Biochemist: The target is a YdhG-like domain-containing protein from Actinomycetes: MNPEVQTLLARQSPAVAETAWRAVGLILELYPDAVVTVDGGDIGFGSGTGYRGLVFVLSPHTSWVTLGLANGATLPDPSGLLQGKGKVHRHVKLHTPSDVDRPALRAVMGEALARQA

The starting binder is a nanobody, numbered sequentially along its chain: DVQLVESGGGVVQPGGSLRLSCVASGYTAGLNVMGWYRQAPGKEREKVAHITRDGLKFYADSAKGRFTISRDESKNTVYLQMNSLRPEDTAAYYCRAFDRDRIEDYWGQGTLVTVSS

Backbone model:
Amino acid sequence: MNPEVQTLLARQSPAVAETAWRAVGLILELYPDAVVTVDGGDIGFGSGTGYRGLVFVLSPHTSWVTLGLANGATLPDPSGLLQGKGKVHRHVKLHTPSDVDRPALRAVMGEALARQA
Amino acid sequence: DVQLVESGGGVVQPGGSLRLSCVASGYTAGLNVMGWYRQAPGKEREKVAHITRDGLKFYADSAKGRFTISRDESKNTVYLQMNSLRPEDTAAYYCRAFDRDRIEDYWGQGTLVTVSS
Repeated sequence: MNPEVQTLLARQSPAVAETAWRAVGLILELYPDAVVTVDGGDIGFGSGTGYRGLVFVLSPHTSWVTLGLANGATLPDPSGLLQGKGKVHRHVKLHTPSDVDRPALRAVMGEALARQA
Repeated sequence: DVQLVESGGGVVQPGGSLRLSCVASGYTAGLNVMGWYRQAPGKEREKVAHITRDGLKFYADSAKGRFTISRDESKNTVYLQMNSLRPEDTAAYYCRAFDRDRIEDYWGQGTLVTVSS
């Protein structure tokens, strides 16, 4: 595990840290080969080729964690979970650990990984 | 503390089949994903397949249509059924397990698969 992740999350409130750690676990469950990076307060999960290889990004905030999908704009989103209006990126706000456990979130993340081939 | 033991490797002719098994022991309650990687001589280790506890499966392109991953929760065992084997499938095959709650990876010692006429 990149030790900077622990340093970053230790600075968050207990509630945000709990949600963030649960999201880290979900991402690594689905994407076991992810290269984990920390940059500017964000946790990146990707192939390790810098910005272009990113699949997921976690961004802790005061009262929630943003889960970013670097190429989320083309994903099917039948449950309407994804937010954002840009050409490429989408995101989901995670306010509690139970938001991480939603089956619809796992499904869209799995699709993102399948297309990253 | 988790231990993974692979079995089922061997020598087979092209077009043949093998079934790999990986048995997990120790503290297995938290193992959320198990899977298979392989490494051919002179190449980097690559993902073959993985399966989550709730049955979500992922396959590398090289495995799709020929390999099937399955999991028996009662035995803490993951299987890889390999059909229509080709010489390029020759590799050491490694079992992986991931504990999402502890954020820890576990690897087996590997089982050798050789496909040659």

Structural biologist: Every structure and binding outcome here comes from computation rather than measurement.

Biochemist: The first design mutates the binder's Phe58 to Tyr in CDR2 and Arg96 to Gly in CDR3. Is it predicted to be a better binder than the start?

Structural biologist: The start has no reliable placement on the target, so neither old residue has known partners. No, the prediction is poorer. The variant can't be placed either, leaving the added hydroxyl and lost charge unexplained. The start remains the running best.

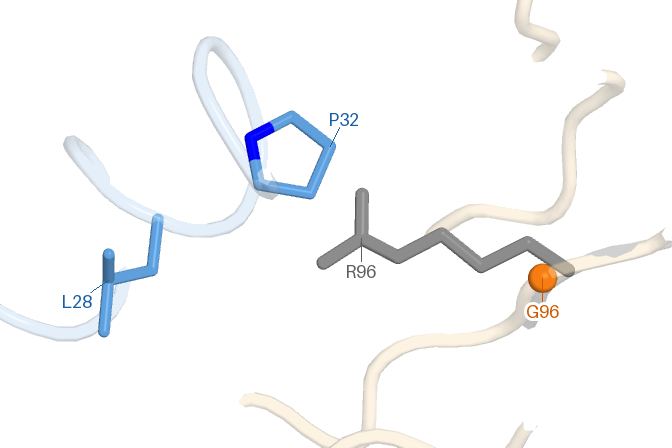
Arg96 to Gly near target Leu28 and Pro32, with the old side chain gray, the new one orange and target residues blue. The close-ups each come from a single predicted structure, whose polar contacts are dashed; a bond that most other predictions lack is treated as absent in the text.

Biochemist: Is predicted binding gained or reduced with Val33 to His, in CDR1?

Structural biologist: Valine's contacts are unknown, and predicted binding is reduced. Histidine is larger and more polar, but without a trustworthy complex I can't say whether that matters.

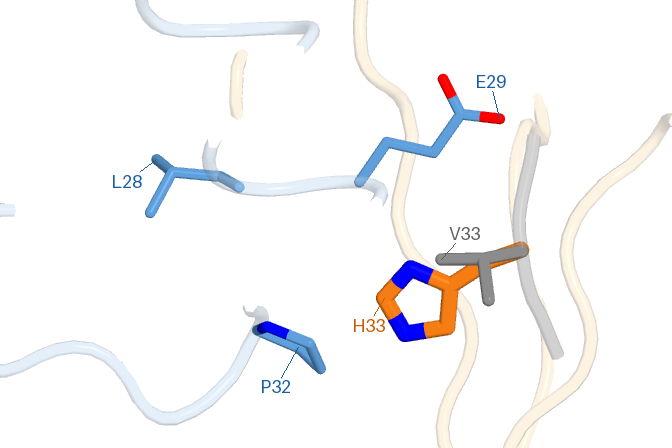
Val33 to His, with target Leu28, Glu29 and Pro32.

Biochemist: If Val33 to Ala were built with Arg102 to Leu in CDR3, would it beat the running best?

Structural biologist: Neither old residue has a dependable contact. Probably not; it is predicted to fall short. The docking stays uncertain, and the two effects can't be separated.

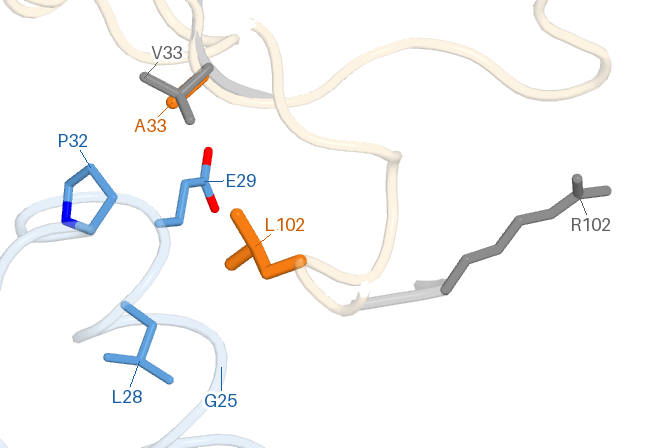
Arg102 to Leu and Val33 to Ala, the old binder overlaid on the new pose, with target Gly25, Leu28, Glu29 and Pro32.

Biochemist: Does Arg100 to Lys, in CDR3, push predicted affinity up or down?

Structural biologist: The arginine's partners are unresolved, and the prediction goes down. Lysine keeps the charge but offers fewer hydrogen bonds, a possible cause that this unsettled model can't confirm.

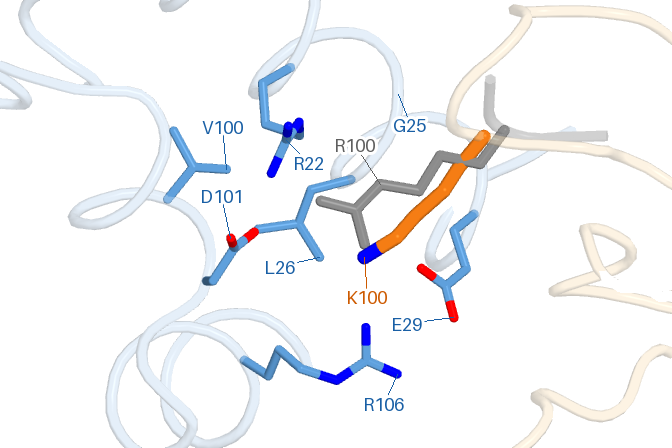
Arg100 to Lys, with target Arg22, Glu29, Asp101 and Arg106.

Biochemist: Does Thr52 to Asn in CDR2, with Arg96 to Tyr, make a better binder?

Structural biologist: I can't assign contacts to either original. No, it is modelled as poorer, and there is no credible interface to show why.

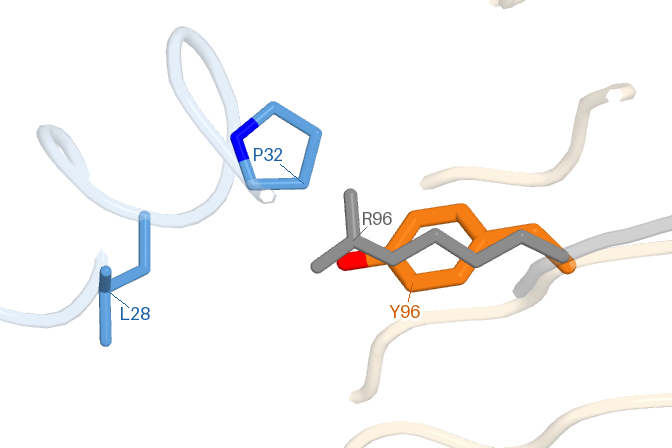
Arg96 to Tyr, with target Leu28 and Pro32.

Biochemist: Is binding gained or reduced with Asn32 to Asp, in CDR1?

Structural biologist: The asparagine has no established partner. Reduced, by prediction. This adds a negative charge with little change in shape, but its surroundings remain uncertain.

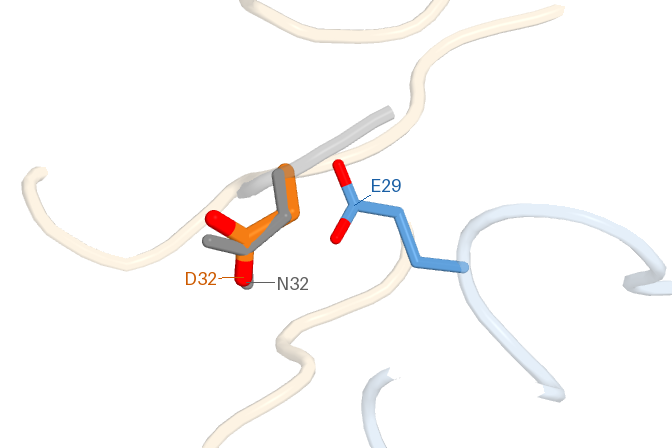
Asn32 to Asp, with target Glu29.

Biochemist: Would Arg96 to Asn, alone, beat the running best?

Structural biologist: Arg96 still has no defined contacts. Probably not; it is expected to fall short, again without a reliable placement. Simply removing this charge doesn't seem to help, so we keep the start.

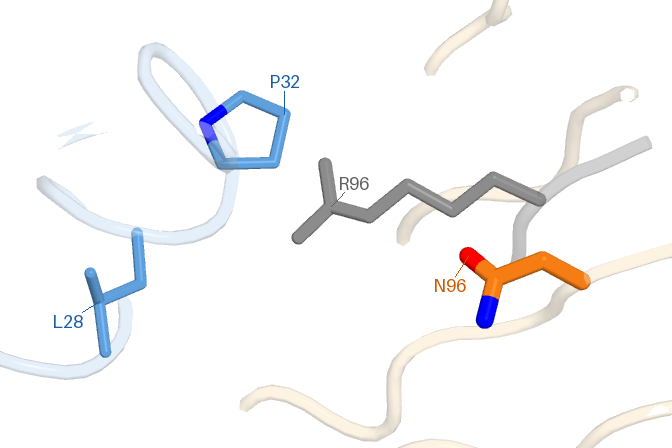
Arg96 to Asn, with target Leu28 and Pro32.

Biochemist: Which way does affinity move with Leu56 to Met in CDR2, plus Arg96 to Lys?

Structural biologist: Both old residues lack known contacts. Up, in the prediction, and the complex is now well defined. Met56 rests against target Leu30, while Lys96 grazes target Pro32. Flexible, nonpolar methionine may fit the leucine well, though either mutation could be responsible. This becomes the running best.

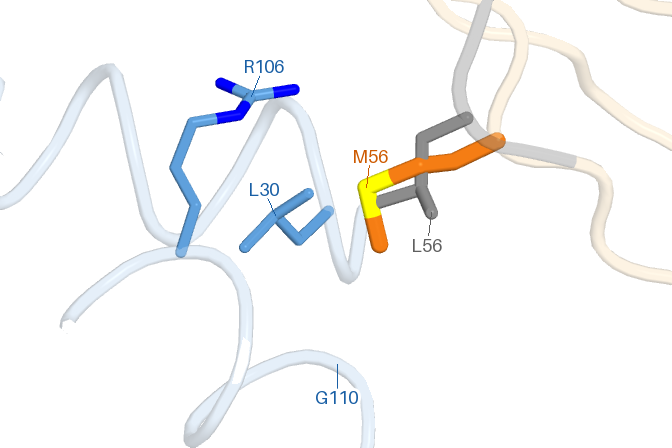
Leu56 to Met, with target Leu30, Arg106 and Gly110.

Biochemist: On that background, does His50 to Ile in CDR2, with Lys96 to Phe, give a better binder?

Structural biologist: His50 lies against target Pro32 and hydrogen-bonds to the backbone of target Leu30; Lys96 only brushes that proline. Yes, it is predicted to be better. Ile50 and Phe96 both press on Pro32. The binder's Phe58 also gains contact with target Gly110, and its Ile103 with target Trp21. The histidine's hydrogen bond goes, as does one from binder Tyr37 to target Asp33. I infer that covering the nonpolar proline ring outweighs those losses. Both mutations carry forward.

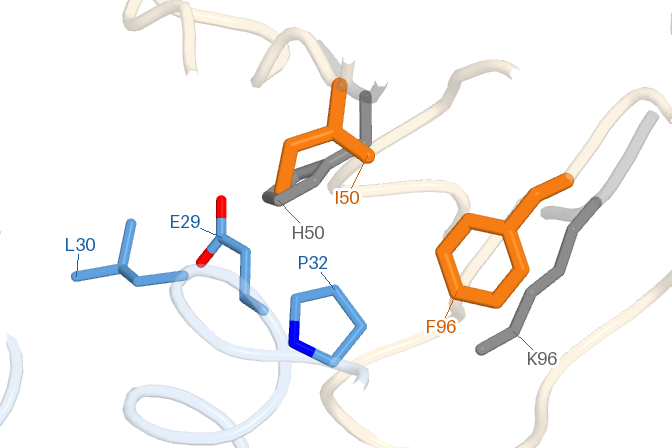
His50 to Ile and Lys96 to Phe, with target Glu29, Leu30 and Pro32.

Biochemist: Is binding gained or reduced with Ile50 to Trp and Phe58 to Trp?

Structural biologist: Ile50 covers target Pro32, and Phe58 meets target Leu30, Gly110 and Leu113. Predicted binding is greatly reduced, and the binder loses its defined position. One or both tryptophans may be too bulky for these patches.

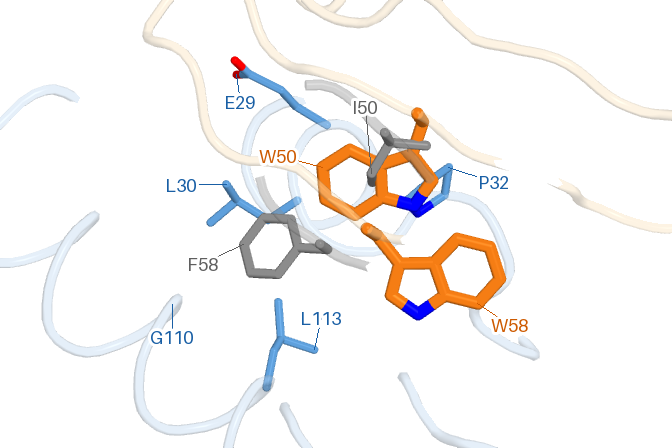
Ile50 to Trp and Phe58 to Trp, with target Leu30, Pro32, Gly110 and Leu113.

Biochemist: Would Phe58 to Arg with Arg100 to Glu beat the running best?

Structural biologist: Phe58 occupies that leucine-lined patch. Arg100 lies along target Gly25, Leu26 and Glu29, forming salt bridges with target Glu29 and Asp101, although target Arg22 and Arg106 are close. Probably not; it is predicted to fall far short, with no dependable docking. Glutamate would face two acids, and arginine would bring charge to a nonpolar surface. Either could explain it.

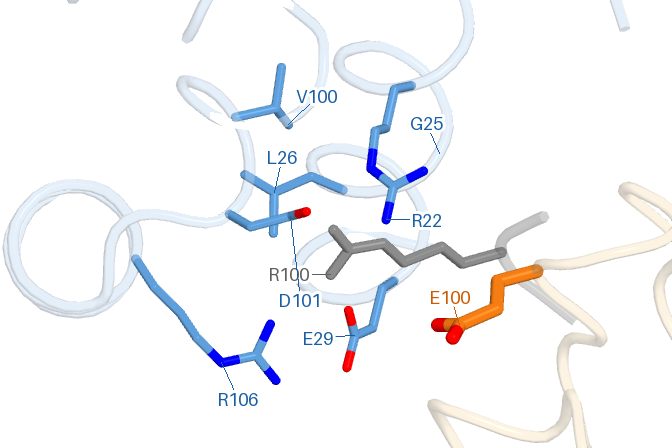
Arg100 to Glu, overlaid on the earlier design's pose, with target Arg22, Glu29, Asp101 and Arg106.

Biochemist: Do Ile50 to Val and Thr52 to Ser push affinity up or down?

Structural biologist: Ile50 sits on target Pro32, while Thr52 just skims target Glu29, Leu30 and Arg106. Sharply down, as modelled, and the placement becomes unreliable. Each mutation removes only one carbon, so the fit may depend on filling this space closely.

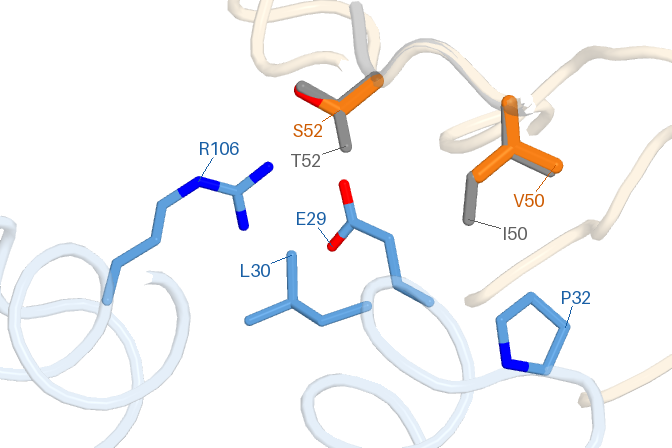
Thr52 to Ser and Ile50 to Val, overlaid on the earlier design's pose, with target Glu29, Leu30, Pro32 and Arg106.

Biochemist: Is the version with Met56 to Leu and, in CDR3, Ile103 to Phe a better binder?

Structural biologist: Here Met56 leans on target Arg106, and Ile103 on target Trp21 and Gly25. No, it is predicted to be much poorer, with no settled complex. Both sites stay hydrophobic, so shape probably matters: leucine lacks methionine's reach, and phenylalanine may crowd the target helix. I can't apportion the loss.

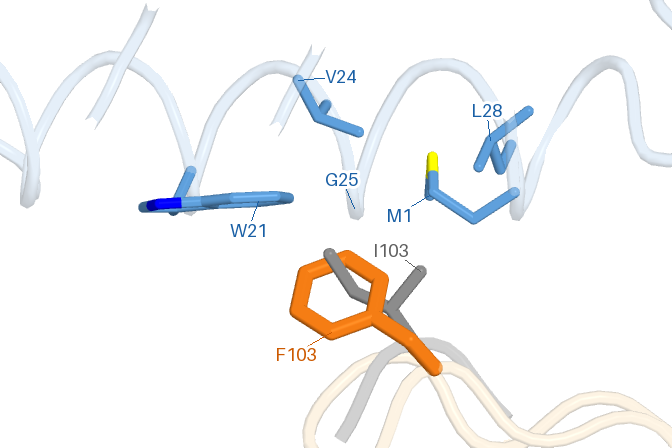
Ile103 to Phe, with target Trp21, Val24, Gly25 and Leu28.

Biochemist: Is binding gained or reduced with Asn32 to Arg?

Structural biologist: Asn32 rests against target Glu29. Greatly reduced, the prediction says, and the binder can no longer be placed with confidence. An acid might seem to invite arginine, but the binder's Arg100 already pairs with it. A second long cation may crowd or repel the first.

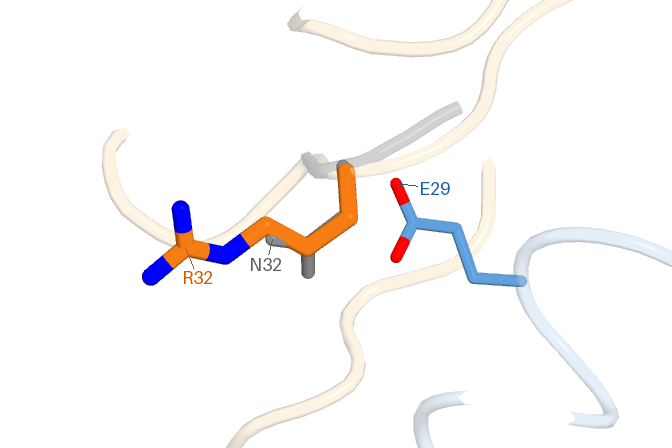
Asn32 to Arg, overlaid on the earlier design's pose, with target Glu29.

Biochemist: Would Asp99 to Asn, in CDR3, beat the running best?

Structural biologist: Asp99 makes no consistent contact with the target. Most likely yes; predicted binding improves. Asn99 makes none either, so contacts don't explain the gain. Removing a negative charge might steady the loop or ease the approach to the target's acids. This is the new running best.

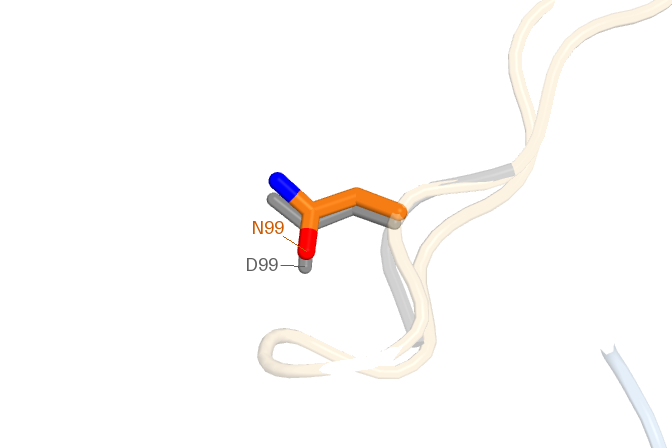
Asp99 to Asn, with no target residue close enough to draw.

Biochemist: Do Val33 to Ala and Ile103 to Leu move affinity up or down?

Structural biologist: Val33 touches target Glu29, and Ile103 spans target Trp21, Val24 and Gly25. Down, by prediction. Ala33 still reaches Glu29, but Leu103 keeps only Trp21. Leucine's different branching may cover the helix less well, though the smaller alanine could also contribute.

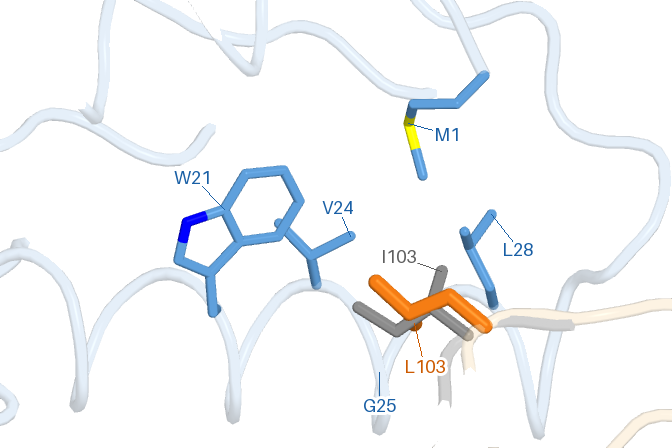
Ile103 to Leu, with target Trp21, Val24, Gly25 and Leu28.

Biochemist: Does Asn32 to Ser with Ile50 to His make a better binder?

Structural biologist: Asn32 contacts target Glu29, and Ile50 target Pro32. No, it is predicted to be far poorer. Ser32 and His50 keep those contacts, and histidine regains the hydrogen bond to target Leu30's backbone. However, binder Asp54 now sits near target Glu29. That repulsion, or a more polar cover for the proline, may cost more than the bond returns, though neither mutation is isolated.

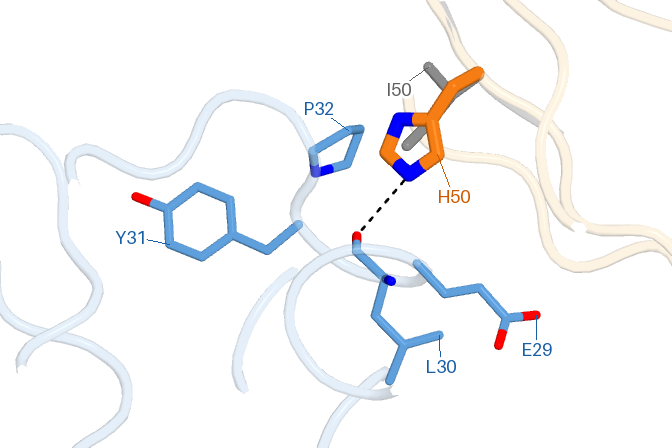
Ile50 to His, with target Glu29, Leu30, Tyr31 and Pro32.

Biochemist: Which design is best overall?

Structural biologist: The one carrying His50 to Ile, Leu56 to Met, Arg96 to Phe and Asp99 to Asn. It has a confidently modelled interface and is predicted to bind far better than the start: DVQLVESGGGVVQPGGSLRLSCVASGYTAGLNVMGWYRQAPGKEREKVAIITRDGMKFYADSAKGRFTISRDESKNTVYLQMNSLRPEDTAAYYCFAFNRDRIEDYWGQGTLVTVSS

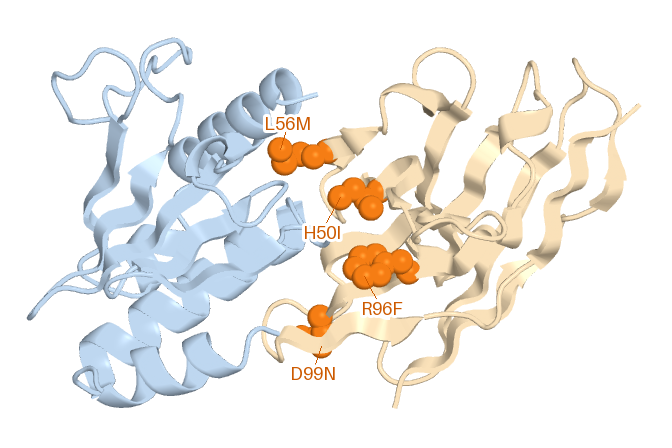
The whole final complex, target pale blue and binder pale orange, with side chains that differ from the start as orange spheres.

Biochemist: What does this target want from a binder?

Structural biologist: The predictions favor closely fitted nonpolar side chains along a mostly helical face. The binder's Ile50 and Phe96 cover target Pro32, and its Phe98 meets target Leu28 and Glu29. Flexible Met56 reaches target Leu30 and Arg106, aromatic Phe58 lies on target Gly110 and Leu113, and branched Ile103 fits target Trp21, Val24 and Gly25.

They also favor complementary polar groups. The binder's Arg100 bridges target Glu29 and Asp101, and its Asp54 pairs with target Arg106. From the framework, Lys47 forms a salt bridge with target Asp33, and Tyr37 again hydrogen-bonds to it. Binder Asn32 and Val33 are best kept compact against target Glu29, and position 99 does better with neutral asparagine than aspartate.

The predictions argue against arginine at binder position 32. With less certainty, since these mutations come in pairs, they also discourage reversing the charge at 100, adding bulk or charge at 58, and resizing or reshaping the side chains at 50, 56 and 103.